User: What chemical problem does a binder face on this bacterial PadR family DNA-binding transcriptional regulator?

The target sequence is: MTQIEVILLSLLYDKDYYGYEFETVIEQRNMRGWTDIGFSSIYNSLNKLEKKGYIGSRYEKEYGSPKRKVYFIKEETKVIIRNQIIKMISEYKNDPSEFDIGLLFSYLVTKEEFKKALINHKENLKYRKEFLNKRYDQHPTAKERPHIKALFERPIAFIDTEISWIENFINENF

The starting 80-residue minibinder is: DPDDDRLTALLKRLAARVFTDPDVYAVFENLLEDEDFDAAFGIAAEEHARNGGRDEIARELIIEIGEFLGLSESQYAKYL

Here is the predicted structure of the unmutated complex.
Amino acid sequence: MTQIEVILLSLLYDKDYYGYEFETVIEQRNMRGWTDIGFSSIYNSLNKLEKKGYIGSRYEKEYGSPKRKVYFIKEETKVIIRNQIIKMISEYKNDPSEFDIGLLFSYLVTKEEFKKALINHKENLKYRKEFLNKRYDQHPTAKERPHIKALFERPIAFIDTEISWIENFINENF
Amino acid sequence: DPDDDRLTALLKRLAARVFTDPDVYAVFENLLEDEDFDAAFGIAAEEHARNGGRDEIARELIIEIGEFLGLSESQYAKYL
Repeated sequence: MTQIEVILLSLLYDKDYYGYEFETVIEQRNMRGWTDIGFSSIYNSLNKLEKKGYIGSRYEKEYGSPKRKVYFIKEETKVIIRNQIIKMISEYKNDPSEFDIGLLFSYLVTKEEFKKALINHKENLKYRKEFLNKRYDQHPTAKERPHIKALFERPIAFIDTEISWIENFINENF
Repeated sequence: DPDDDRLTALLKRLAARVFTDPDVYAVFENLLEDEDFDAAFGIAAEEHARNGGRDEIARELIIEIGEFLGLSESQYAKYL
């Protein structure tokens, strides 16, 4: 099950949607870089989910408006998506980051180049933290909704830890 | 239905300006025949953006269709 499919099924769990409602909600919740999710990829995923029998659709018409295709989740699919969410939270994947690979081969560059790259990485982390704090302070309900609060506080805590590690590493090795 | 007919006509005019690949156009045609207007618009609007977004008539059509579908300016402006 793809990330887009999980997002679409999770949105449909709560209410029925027509095509551009998905794009609007996904854009509004773009807190972690889902900005490249366009209507084409959303539509392709909805079509696949419908062919697999996870969702259905119907046409609705309001006076003075063109007809709209509206999607809904099938009841049996609700248990499937709940189990997928539990799996995504519970599982741990030990995938090396690009940073880890860079550290592994850092002996290929000069000590000065390596130090400068670490300082630049720390500055990028500081910019990311400022962005997250700004979005968190501007969010109307995040501090009162545990799942939204966690999506701001967790990456900030990781950024703080990584900055401290970089500073100590530089002090010990440069 | 005059609203569906108007939207179909606008989408056909947009399609005439944005599609160059007959396989992608065939997908658009099938969506339009099924009266899946949101999907047909999305495919055509993405094609306009992929082409560089410089066709002023296509831009005007995207605005008119987007407003007719009830989209906010932010929803269709990203294709302009």

Reply: The site mixes exposed aromatic rings with lysine and arginine side chains, spread over helices, strands and loops. A binder has to cover the rings while satisfying the polar groups between them. All structures and binding effects here are computed, not measured.

User: What do D36P and D38M do together?

Reply: Predicted affinity falls. The binder loses acids from a loop and helix 3, but neither this design nor the start docks reliably, so contacts cannot explain it. The start remains the template, the best design so far.

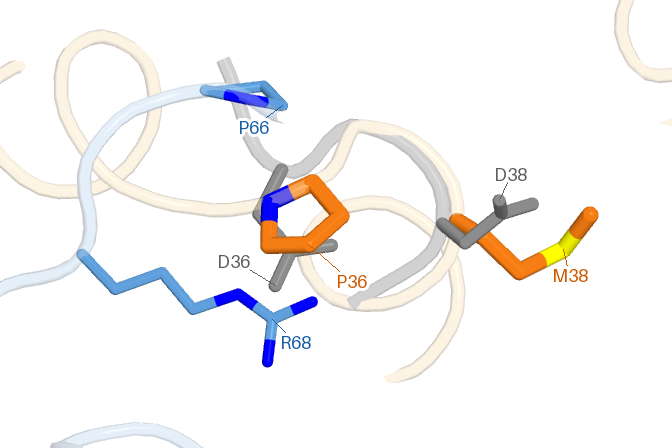
D36P and D38M near target Pro66 and Arg68, with old side chains gray, new ones orange and target residues blue. In every panel, a dashed line is a polar contact in that particular model; some don't hold up in repeat predictions, and the text doesn't count them.

User: And E35I with I43T?

Reply: This pair lowers predicted affinity. The binder's loop becomes greasier and helix 3 more polar, with no dependable binding geometry to interpret.

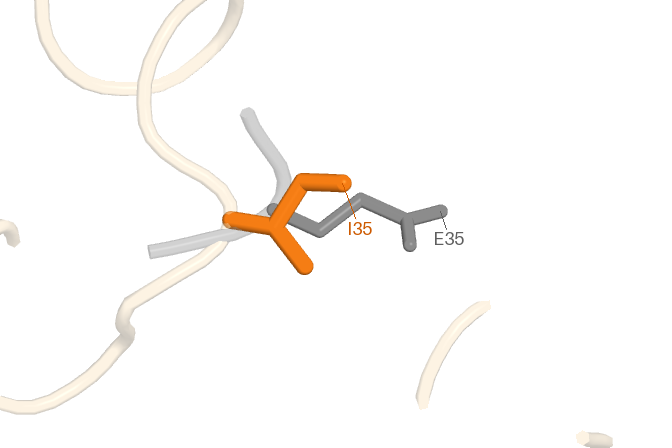
E35I in overlaid binders, with no target residue close enough to draw.

User: How about E35N with L71A?

Reply: Predicted affinity falls again. One binder loop loses a charge and another loses hydrophobic bulk, and placement stays uncertain.

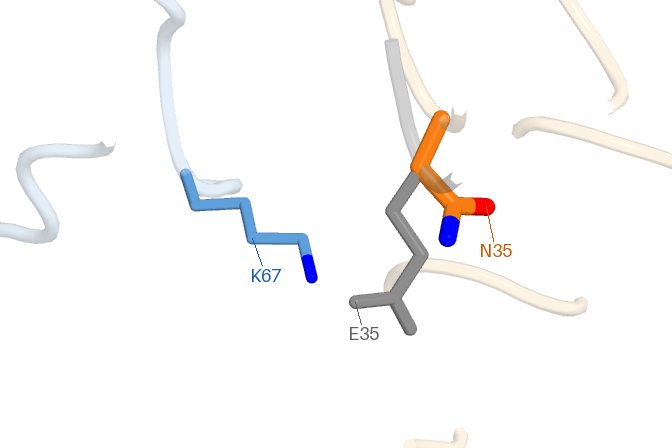
E35N beside target Lys67.

User: What does D4W do?

Reply: Computed affinity drops. A large aromatic replaces an acid in binder helix 1, but its partners cannot be assigned.

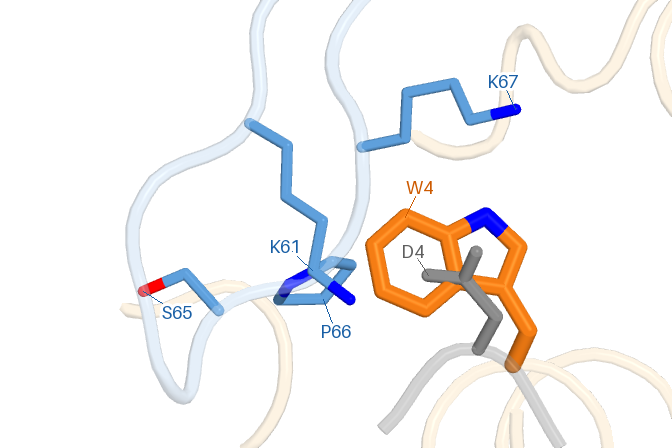
D4W with target Lys61, Ser65, Pro66 and Lys67.

User: And the same exchange in helix 2, D34W?

Reply: It also lowers predicted affinity, and where the tryptophan sits on the target is unresolved.

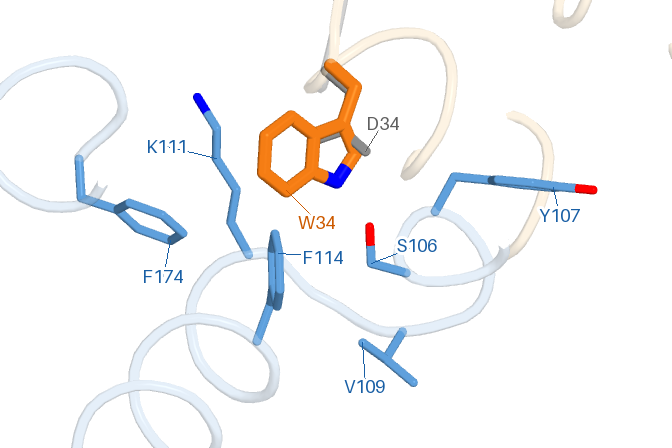
D34W in overlaid binders, near target Ser106, Tyr107 and Phe114.

User: What about D38L?

Reply: Predicted affinity falls with leucine replacing this helix 3 acid. The docking is too uncertain to say why, and the start is still the template.

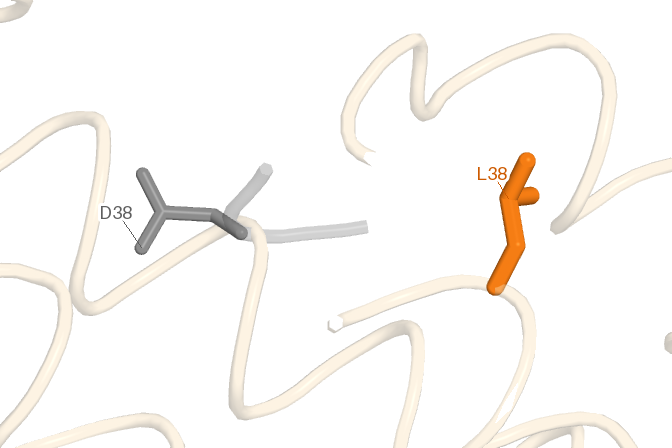
D38L in overlaid binders, with no target residue within drawing range.

User: What happens with L7V and K78P?

Reply: Predicted affinity rises sharply, and the binder now has a well-defined placement. In helix 1, its smaller Val7 rests against target Pro66, a nonpolar match. Its Pro78, in helix 5, makes no lasting target contact, though removing a lysine might help near a basic site. Neither mutation can be credited alone, and both enter the template.

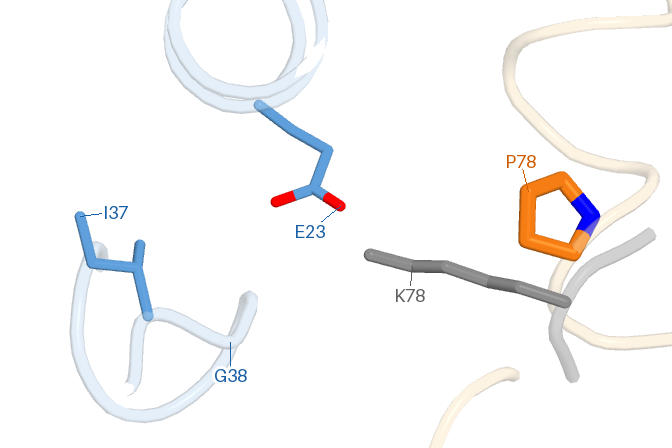
K78P with target Glu23, Ile37 and Gly38.

User: How do D1L and D34T fare?

Reply: Predicted affinity falls steeply. In the template, binder Asp1 pairs with target Lys61, while binder Asp34 forms a salt bridge to target Lys69 and a backbone hydrogen bond to Tyr59. The variant has no reliable placement, plausibly because both charge pairs are gone.

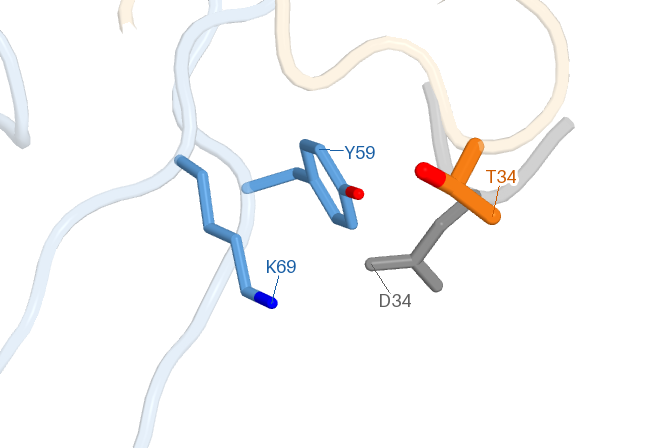
D34T beside target Tyr59 and Lys69.

User: And I43V with L71S?

Reply: Predicted affinity holds about level. Binder Ile43 lies against target Ser40, whereas valine meets Phe39 and Tyr43. Binder Leu71 covers target Tyr20, which serine only grazes. Elsewhere, binder Asp4 gains a salt bridge to target Lys67, and binder Val27 reaches target Ser40. Gains may offset the loss, and the template stays.

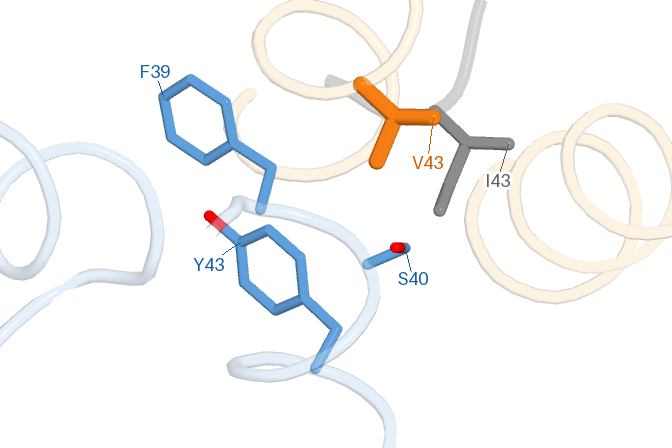
I43V among target Phe39, Ser40 and Tyr43.

User: What about E46L and Y79W?

Reply: There is a large fall in predicted affinity. The template's Glu46 leans on target Phe39 and hydrogen-bonds to the backbone there and at Ser40, while its Tyr79 hydrogen-bonds to target Glu23. Leucine has no polar tip and tryptophan lacks the hydroxyl, so either could explain why docking becomes uncertain.

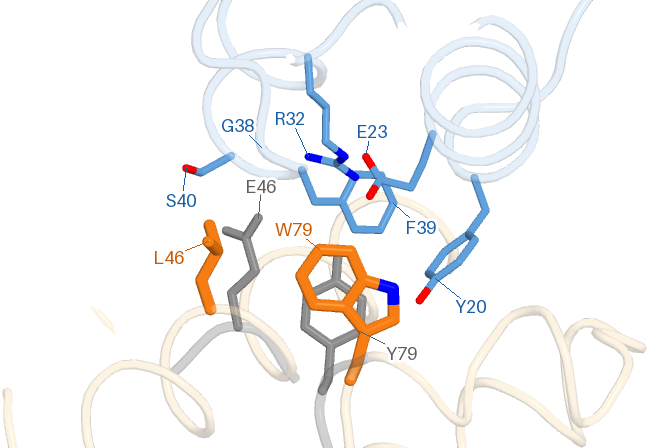
E46L and Y79W overlaid on the template's pose, near target Glu23, Phe39 and Ser40.

User: And D36W with E46T?

Reply: Computed affinity falls heavily, and no clear pose remains. Binder Asp36 sits against target Lys69 and hydrogen-bonds to Tyr71. Tryptophan may crowd that spot, while threonine is probably too short to reach the target backbone as binder Glu46 does.

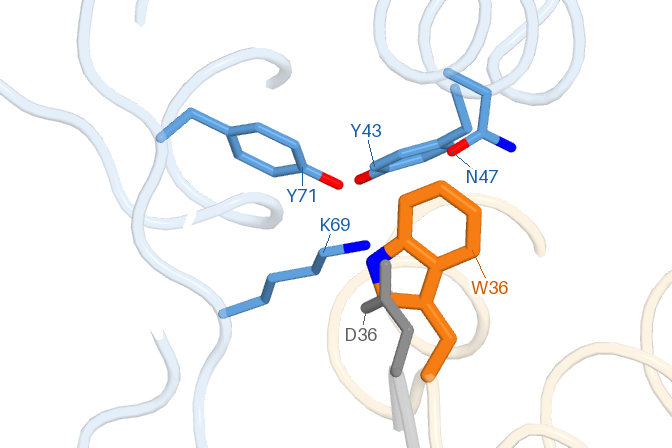
D36W with target Tyr43, Asn47, Lys69 and Tyr71.

User: What does D36N do?

Reply: It raises predicted affinity greatly. The binder's Asn36 keeps the same contacts with target Lys69 and Tyr71, so the differences lie elsewhere. Binder Asp38 trades a salt bridge with target Arg68 for hydrogen bonds to the backbone of Gly19 and Tyr20. Binder Asp4 pairs with target Lys67, and binder Gln75 stops packing against target Tyr20. A neutral amide of similar size may let the neighboring acid settle differently. The template takes D36N.

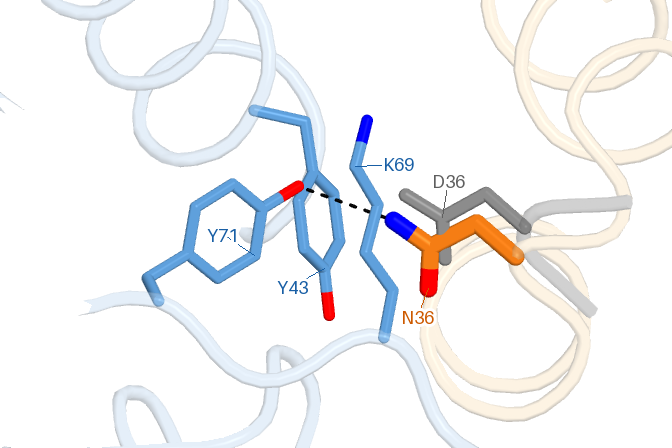
D36N with target Tyr43, Lys69 and Tyr71.

User: How about D38I with E46W?

Reply: Predicted affinity plunges, and placement becomes unreliable. Binder Asp38 nestles against target Tyr18 and Tyr20, and binder Glu46 against target Gly38 and Phe39. Both acids hydrogen-bond to target backbone. Losing those bonds probably outweighs any relief of the repulsion between binder Glu46 and target Glu23.

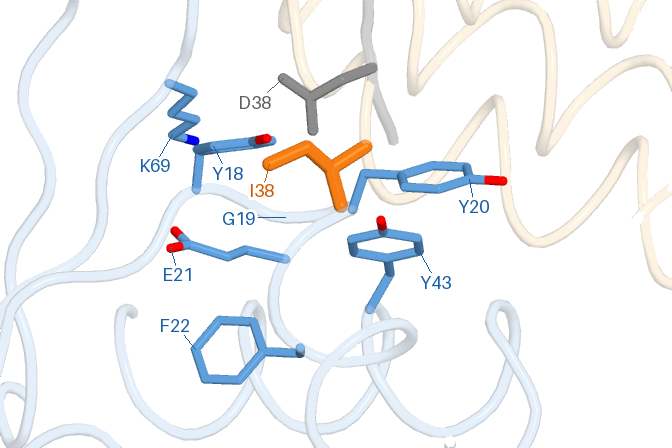
D38I overlaid on the template's pose, near target Tyr18, Gly19 and Tyr20.

User: What about I43K?

Reply: Predicted affinity falls a long way. In this template, binder Ile43 touches target Phe39, Ser40 and Tyr43. Lysine gives no dependable pose, perhaps because burying its charge there is costly.

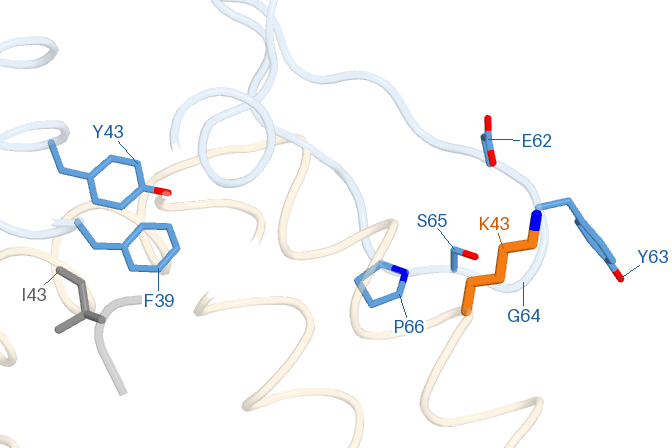
I43K overlaid on the template's pose, with target residues including Phe39 and Tyr43.

User: And I43L with L69Q?

Reply: This design also loses much predicted affinity and docks uncertainly. Binder Leu69, in helix 4, packs against target Pro66 and makes a backbone hydrogen bond to Arg68. Polar glutamine may suit the proline poorly, or leucine's different branching may fit badly at binder position 43. The two effects cannot be separated.

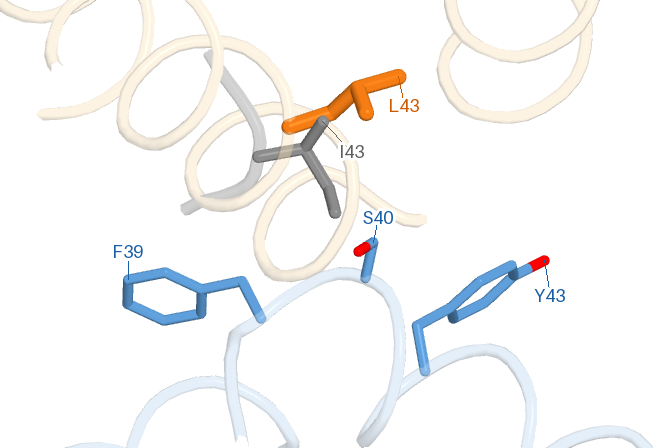
I43L among target Phe39, Ser40 and Tyr43.

User: What do L31A and A39L do?

Reply: Predicted affinity rises. Both binder positions touch target Tyr43 before and after, and the larger Leu39 also reaches target Gly19. Binder Val27 gains packing with target Tyr43 and Asn44, and binder Asn30 gains a backbone hydrogen bond to that tyrosine, while binder Ile43 loses touch with it. Shifting bulk from helix 2 to helix 3 may seat the ring better. Both mutations join the template.

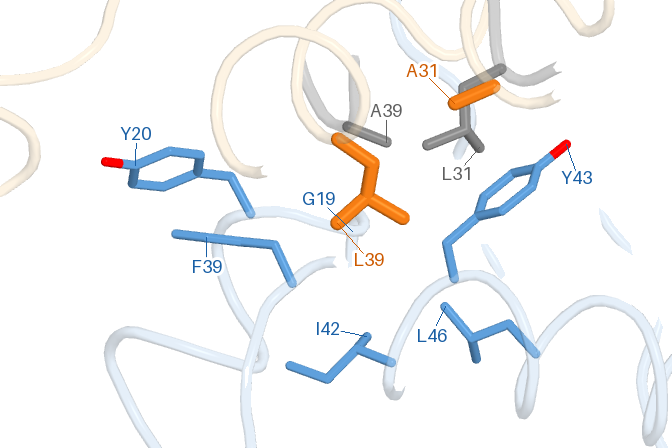
L31A and A39L around target Gly19, Ile42, Tyr43 and Leu46.

User: And D3E?

Reply: Predicted affinity is essentially unchanged. Either acid in binder helix 1 pairs with target Lys61 and lies along Gly64, Ser65 and Pro66. Glutamate loses the hydrogen bond to the target's Ser65 backbone, perhaps offset by a new salt bridge from binder Asp4 to target Lys61. The template keeps Asp3.

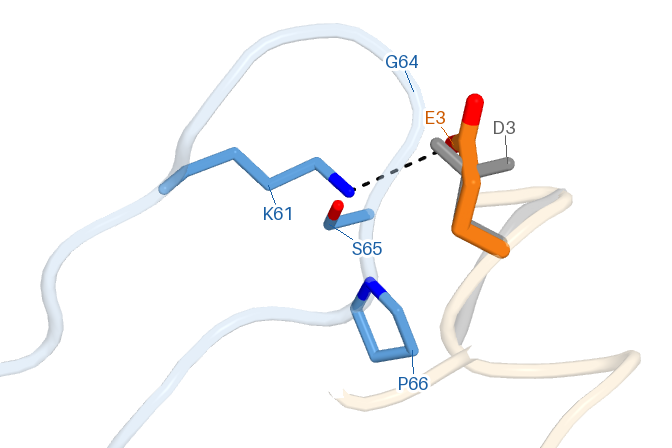
D3E beside target Lys61, Gly64, Ser65 and Pro66.

User: Which design ranks best overall?

Reply: The one carrying L7V, L31A, D36N, A39L and K78P, with predicted affinity far above the start and a confidently modelled interface.

Its sequence is: DPDDDRVTALLKRLAARVFTDPDVYAVFENALEDENFDLAFGIAAEEHARNGGRDEIARELIIEIGEFLGLSESQYAPYL

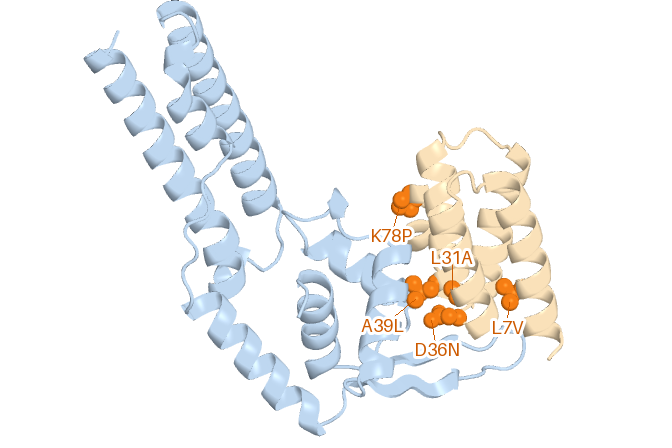
The final complex, with the target pale blue, the binder pale orange and side chains that differ from the start as orange spheres.

User: What does this target want from a binder?

Reply: The predictions favor acids facing its lysines: binder Asp1 and Asp3 at target Lys61, binder Asp4 and Glu35 at target Lys67, and binder Asp34 at target Lys69. They also favor binder Asp38 and Glu46 as partners for target backbone, but neutral asparagine at binder position 36.

Nonpolar packing completes the modelled interface. Binder Val7, Phe37, Phe68 and Leu69 surround target Pro66, while a small Ala31 and a larger Leu39 on the binder meet target Tyr43. Binder position 43 appears to suit a beta-branched hydrophobic residue, isoleucine or valine.

The predictions argue against lysine at that position and against trading the interface acids for bulky hydrophobic groups, though much of the evidence on those acids comes from paired mutations or uncertain poses.